# Nanobody variants against the Fe-S cluster assembly protein IscA

Target, IscA from Bacillales (possibly a single domain): MIITNEAELLLKEFLDAHGLEGIRLTVEAGDHGPQFSITFDEPQEFDVIQKIRGIRVAVDAQLTDTDLLVLDAEEGPGGRGIVLRS

Starting nanobody (VHH, 119 residues): QVQLQESGGGLVQAGGSLRLSCAASGYAVSEAYHAWYRQAPGKEREFVAAISRSGSTRYADSVKGRFTISRDNAKNTVYLQMNSLKPEDTAVYYCAAFVPESGILWLYWGQGTQVTVSS

Predicted complex (target, then binder):
């Protein structure tokens, strides 16, 4: 997984304000089948823990093909969003 | 379309209580991370309280023991109960949500509600 400069800045600002150390990467149901998603949930017992640009990233141990994912920031309807790109 | 609308602000004497509401539409509050922020005149917006998707809560040190964040999934609403109010709690209070949509985590803000605490 790659975290862009824009995503790093947004995430660190938000995580610091809330006293959170990181994000969790999961697979959730989507309109076109299973898709990768991020949350601010705490790590689960068997998650693979990575630290990328100072951000803890907890990856569900069942997930594969996560190395090419890019975490980016983007402008959206209510302001900025955190985007997962492959 | 996601929208957040705060209500419940007003003028209250020090030591009093207020309950703020954040009515959400376009998503289920159980699916998102929510927070309250506040901004006093001439100051930067600061974190007040948050509730996770699992229901875990976090608070700024300045409000711990006085403020309680909660949510009602049936009413699709997030609350901030504010007790033992102090003049330094005077601010515009904003509801914020991180809402997952199709693999993207979007940040939404409400318009804010004024809270004024008189000494």
């Amino acid at each position: 997984m790659i975290i862009t400069n824009e995503a790093e800045l947004l995430l660190k600002e938000f995580l610091d304000a809330h006293g959170l150390e990181g994000i969790r990467l999961t697979v959730e149901a989507g309109d076109h089948g299973p898709q990768f998603s991020i949350t601010f949930d705490e790590p689960q017992e068997f998650d693979v823990i990575q630290k990328i640009r100072g951000i803890r990233v907890a990856v569900d141990a069942q997930l594969t093909d996560t190395d090419l994912l890019v975490l980016d920031a983007e402008e959206g309807p209510g302001g900025r969003g955190i985007v997962l790109r492959s | 379309q996601v929208q957040l609308q705060e209500s419940g602000g007003g003028l209250v004497q020090a030591g009093g209580s207020l309950r703020l509401s954040c009515a959400a539409s376009g998503y289920a509050v159980s699916e998102a991370y929510h927070a309250w922020y506040r901004q006093a005149p001439g100051k930067e917006r600061e974190f007040v309280a948050a509730i996770s998707r699992s229901g875990s809560t976090r608070y700024a040190d300045s409000v711990k023991g006085r403020f309680t964040i909660s949510r009602d999934n049936a009413k699709n609403t997030v609350y901030l109960q504010m007790n033992s109010l102090k003049p330094e709690d005077t601010a515009v209070y904003y509801c914020a949500a991180f809402v997952p949509e199709s693999g993207i985590l979007w940040l939404y803000w409400g318009q804010g509600t004024q809270v004024t605490v008189s000494s």

The site on IscA spans a helix carrying F14, A17 and H18, a strand and loop from Q35 to E42, and a glycine-rich stretch from E74 to L84. In the starting design, the nanobody's framework and CDR1 meet the helix, CDR2 reaches acidic side chains, and CDR3 lies along the glycine-rich stretch. Numbering is sequential along each chain and follows no antibody scheme.

Structures and outcomes alike are computed, so a prediction rather than an assay decides each comparison. Every step edits the baseline, the best design so far, and is compared with it.

## CDR1 and CDR2 around the target helix

Step 1 combines Y33F in CDR1 with R58P in CDR2, and predicted binding to the target is lower. In the baseline, Y33 hydrogen-bonds to target H18 and rests against target H18 and F40. R58 hydrogen-bonds to the backbone of target G19, touches target L20 and forms a salt bridge with target E42. Neither replacement can supply those polar bonds, but the variant has no reliable pose and the two effects cannot be separated.

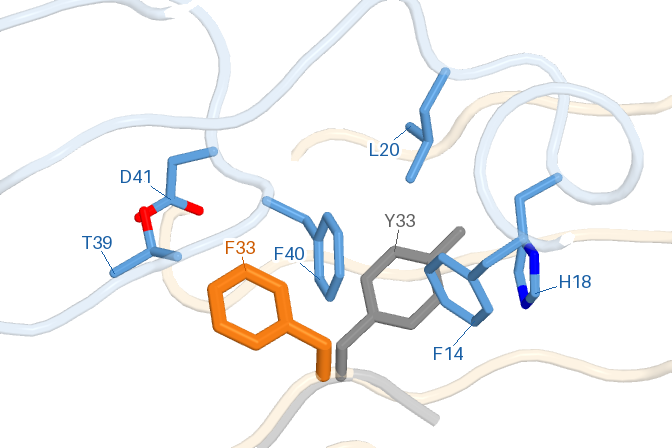
Y33F among target F14, H18, L20 and F40, with the old side chain gray, the new one orange and target residues blue. Here and below, any dashes link polar atoms that lie close in one sampled model; only those that persist from model to model count as bonds in the text.

Step 2 makes A50L in CDR2, and predicted affinity goes down. The small alanine only grazes target H18, and the leucine variant cannot be placed with confidence. There may be too little room beside the helix for a larger, branched side chain.

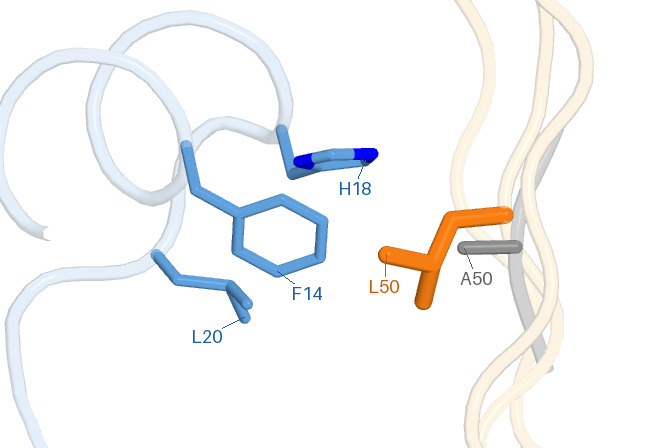
A50L beside target F14, H18 and L20.

## The CDR3 strand contacts and the CDR2 edge

Step 3 makes L105Q in CDR3, and modelled target engagement is reduced relative to the baseline. L105 sits against target I38 and F40 while its backbone hydrogen-bonds to that of target I82. No dependable pose emerges for glutamine, whose polar amide is probably a poor match for this nonpolar patch.

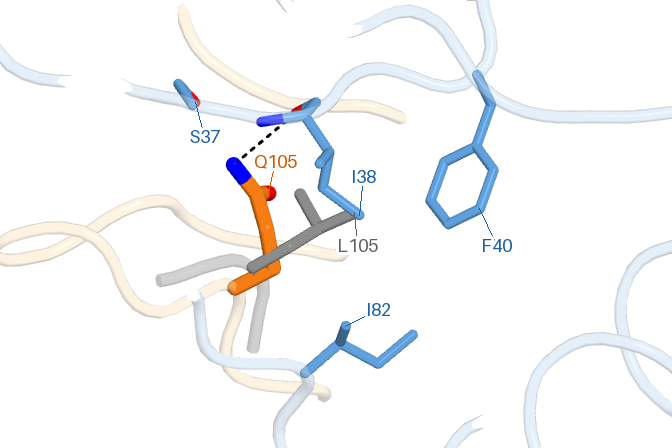
L105Q with target S37, I38, F40 and I82.

For R58W in step 4, predicted binding is lower. Tryptophan offers a broad surface, but lacks the charge that pairs arginine with target E42 and the flexibility that helps it reach target G19. Those losses are a plausible cause, though the variant's placement is uncertain.

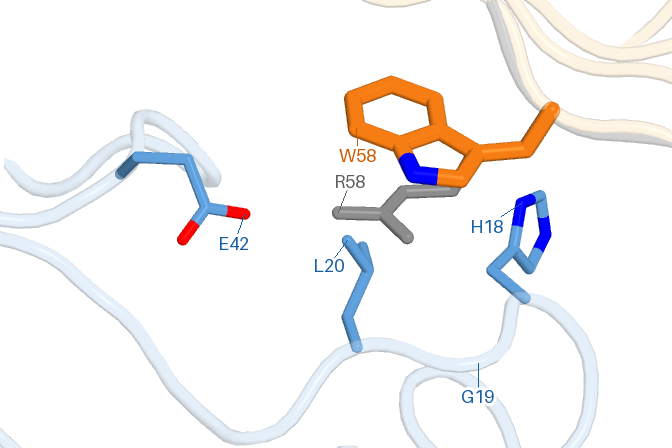
R58W laid onto the earlier design's pose, near target H18, G19, L20 and E42.

Predicted affinity for the I104L variant, step 5, goes down. This CDR3 isoleucine leans on target V83. Leucine keeps the size and nonpolar character and only moves the branch point, yet gives no trustworthy pose. The contacts do not explain why.

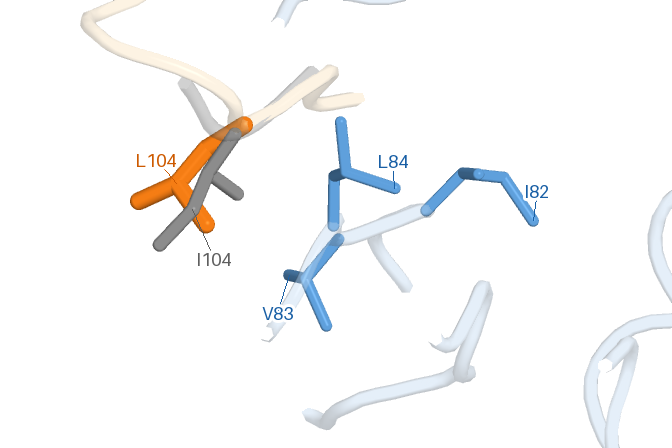
I104L next to target I82, V83 and L84.

Step 6 makes L105F, and computed engagement is reduced. Phenylalanine is hydrophobic, like the leucine that lies against target I38 and F40, but the complex is no longer modelled reliably. Taken with L105Q, this suggests that the patch selects for shape as well as nonpolar character.

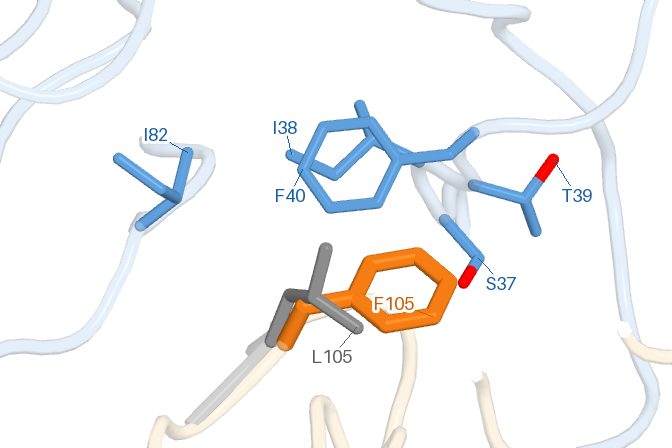
L105F laid onto the earlier design's pose, with target I38, F40 and I82.

For R58Y in step 7, predicted binding is lower. Tyrosine can donate a hydrogen bond but cannot replace the salt bridge to target E42, and its own contacts are unresolved. Both aromatic replacements point to a preference for a flexible, positive side chain here. The starting design remains the baseline.

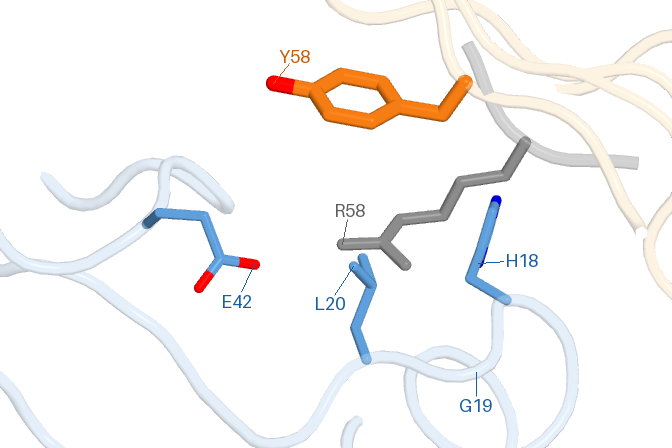
R58Y near target H18, G19, L20 and E42.

## CDR1 and the CDR3 tip

Step 8 makes Y33W, and predicted affinity goes up. Tryptophan gives up tyrosine's hydrogen bond and packing with target H18 and lies against target T39 and F40. Elsewhere, R58 loses its bond to target G19, and W106 its contact with target P77. The larger ring's fit against the strand may outweigh these losses. Y33W is carried forward.

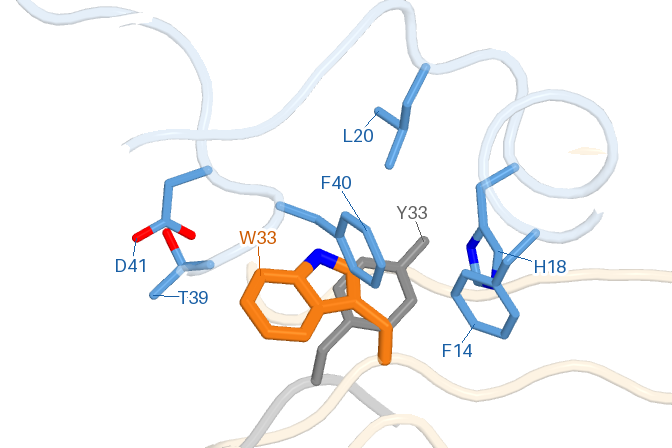
Y33W among target H18, L20, T39 and F40.

Step 9 makes I104R, and modelled engagement is comparable to the baseline. Isoleucine here touches target G81 and V83, whereas arginine keeps only the latter contact. New hydrogen bonds join R58 to the backbone of target D16 and A17, and S102 to target Q35, without an evident net benefit. The baseline keeps I104.

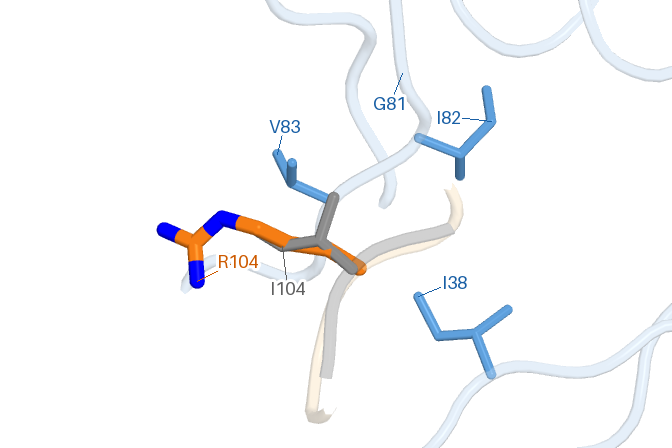
I104R with target I38, G81, I82 and V83.

For W33F together with the CDR2 edit R53K, step 10, predicted binding is far lower. The pair shrinks the ring that covers target T39 and F40 and shortens the side chain that forms a salt bridge with target D41. The variant has no convincing pose, and either edit or both could be responsible.

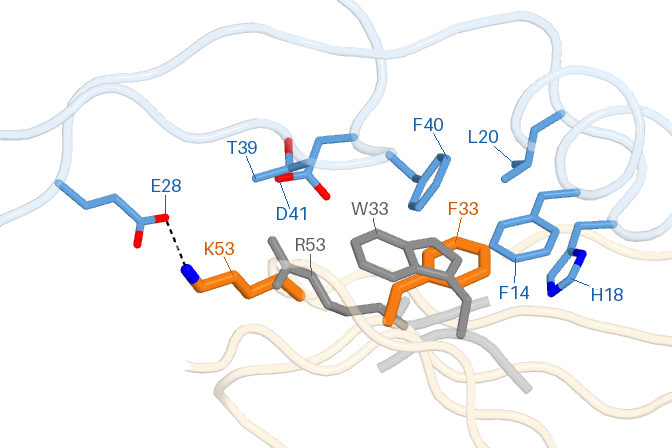
W33F and R53K with target H18, E28, T39, F40 and D41.

Predicted affinity for the W106Q variant, step 11, goes down sharply. In the baseline, this CDR3 tryptophan spreads over target G76, G79, R80 and G81. Glycines leave the backbone exposed, which suits a flat ring. Glutamine probably cannot cover the same surface, although no reliable pose is available to show it.

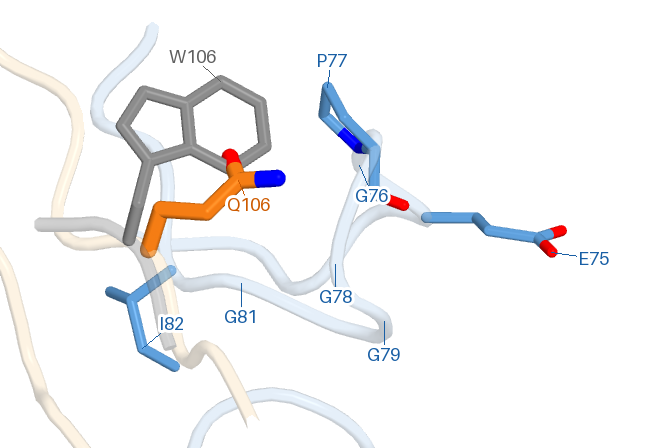
W106Q beside target G76, P77, G78, G79 and G81.

Step 12 makes H34N in CDR1, and computed engagement is greatly reduced. H34 makes only glancing contact with target H18, so direct contacts do not account for the size of the drop or the variant's uncertain placement. The histidine might instead support the shape of its own loop.

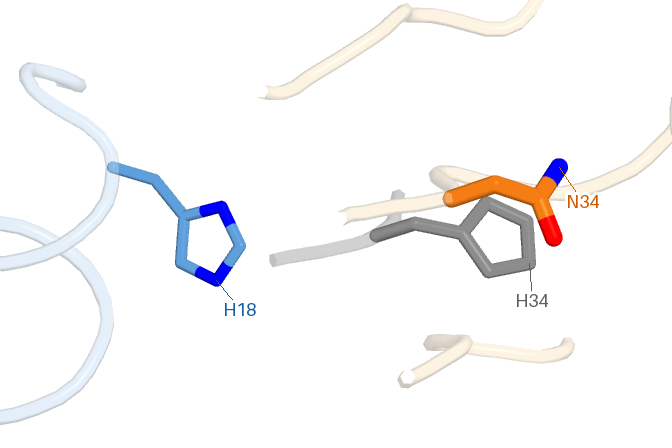
H34N near target H18.

For W33Y with I104M, step 13, predicted binding is higher. Y33 regains the hydrogen bond to target H18 and nestles against target H18, L20 and F40. M104 touches target V83 but no longer target G81. R53 adds packing with target T39 and D41, and P100 with target T39.

Both edits are carried forward, and this step alone cannot divide the credit. However, the new baseline differs from the lower-ranked starting design only by I104M, which suggests that methionine is preferred to isoleucine when tyrosine occupies position 33.

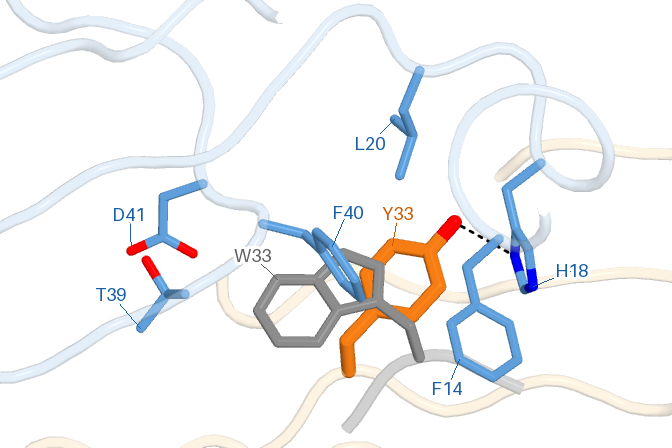
W33Y among target F14, H18, L20 and F40.

## The acidic patch and the aromatic cluster

Step 14 makes R53N, and predicted affinity goes down steeply. Asparagine still touches target T39 and D41, but arginine's salt bridges to target E28 and D41 are gone. P100 also leaves target T39, and Y33 replaces L107 against target F14. Removing a positive charge from this acidic patch is the likeliest cause.

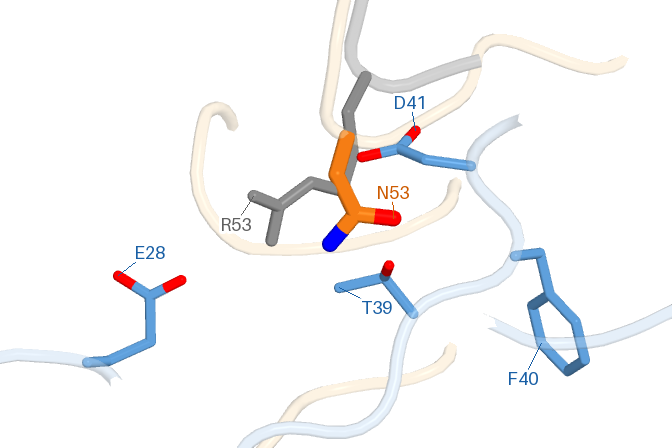
R53N with target E28, T39, F40 and D41.

Step 15 makes F98Y in CDR3, and modelled engagement falls far below the baseline. Phenylalanine contacts target F14 and F40, while tyrosine contacts target F14 and H18. Both Y33 and the framework residue Y37 lose their hydrogen bonds to target H18, and Y33 parts from target L20. New packing of Y33 and L105 with target F14, and of A50 with target H18, does not compensate. The added hydroxyl appears to disturb the bonding around that histidine.

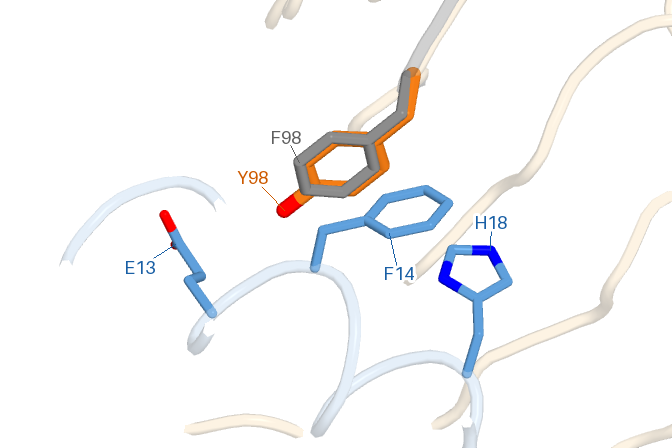
F98Y with the old binder laid onto the new pose, near target E13, F14 and H18.

For Y33H with L105M, step 16, predicted binding is much lower. Histidine offers a smaller, more polar ring where tyrosine meets target H18, L20 and F40. Methionine puts a more flexible chain where leucine meets target I38 and F40. Both could loosen the packing, but the pose is unreliable and neither edit is tested alone.

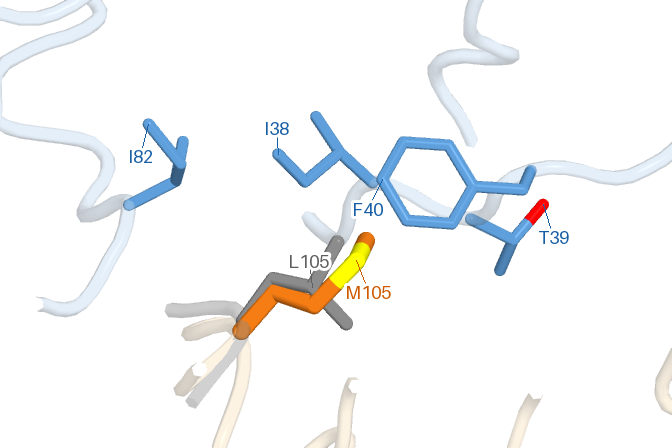
L105M beside target I38, T39, F40 and I82.

Predicted affinity for the F98W variant, step 17, goes up. Tryptophan keeps the contacts with target F14 and F40, and Y33 takes over from L107 in touching target F14. Unlike tyrosine, it enlarges the side chain without costing the hydrogen bonds to target H18, and it probably fills the aromatic cluster more completely. F98W is carried forward.

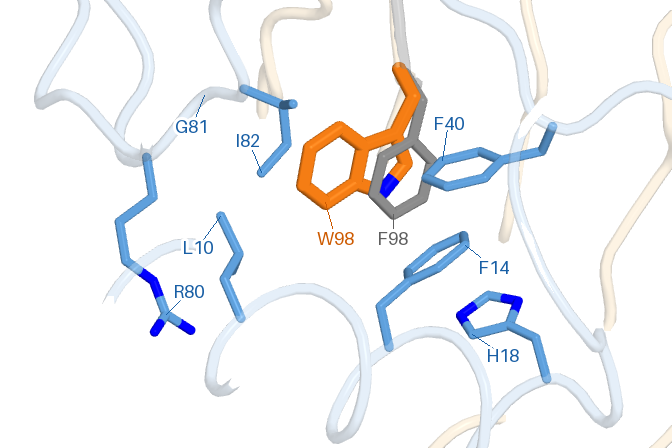
F98W among target L10, F14, H18, F40 and I82.

## The CDR2 and CDR3 rims

Step 18 makes R53K alone, and computed engagement is reduced. Arginine lies along target T39 and D41 and forms a salt bridge with the latter. Lysine pairs with target E28 instead. P100 loses target T39, while framework F47 gains target A17. Together with R53N, this suggests that the position benefits from both charge and arginine's broad, far-reaching tip.

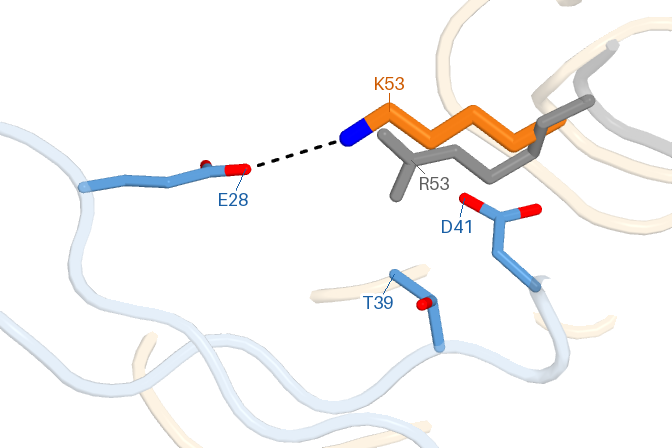
R53K near target E28, T39 and D41.

For M104R in step 19, predicted binding is higher, and the edit is carried forward. Both side chains rest on target V83. W106 loses its contact with that valine, and L107 its backbone hydrogen bond to target R80, so the contacts leave the gain unexplained. A positive charge may suit this acidic target, but arginine only matches isoleucine in step 9, so any benefit seems to depend on the surrounding residues.

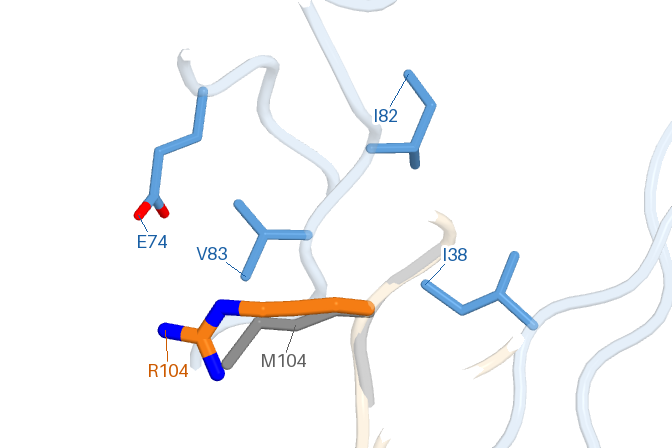
M104R with target I38, E74, I82 and V83.

## The whole interface

The best design overall comes from step 19: QVQLQESGGGLVQAGGSLRLSCAASGYAVSEAYHAWYRQAPGKEREFVAAISRSGSTRYADSVKGRFTISRDNAKNTVYLQMNSLKPEDTAVYYCAAWVPESGRLWLYWGQGTQVTVSS

It differs from the start by F98W and I104R. Its predicted binding is far better, and its interface is modelled with confidence.

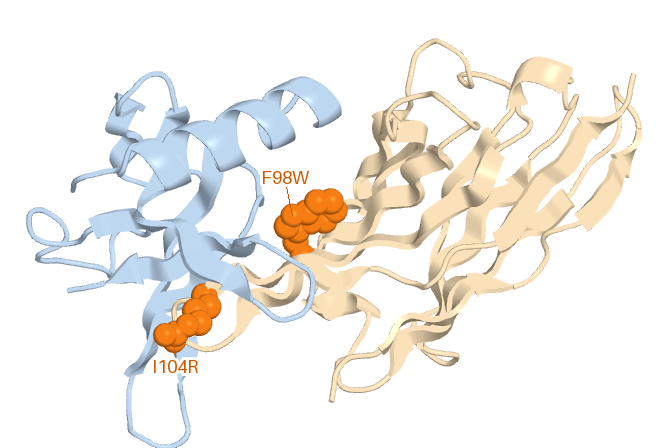
The whole final complex, with the target pale blue, the binder pale orange and side chains that differ from the start as orange spheres.

The predictions favor an aromatic cluster around target F14, H18 and F40. Binder W98 and Y33 contact all three, Y33 and Y37 hydrogen-bond to the histidine, and F47 covers target A17 and H18. Tryptophan is also accepted at position 33 in the starting background.

Along the target's strands, they favor leucine at binder position 105 against target I38 and F40. Backbone hydrogen bonds tie G103 to target F36 and L84, and L105 to target I82. The glycine-rich stretch suits a broad ring at position 106. Arginine is preferred at 53, facing target D41, and at 58, although the latter retains only its contact with target L20 in the final model. With Y33 present, position 104 does best with a long, flexible side chain, arginine ahead of methionine.

The predictions argue against tyrosine at binder position 98, asparagine or lysine at 53, aromatic rings at 58, glutamine at 105 or 106, and phenylalanine at 105. They also disfavor A50L, H34N and I104L, so neither a light contact nor a conservative replacement makes an edit safe.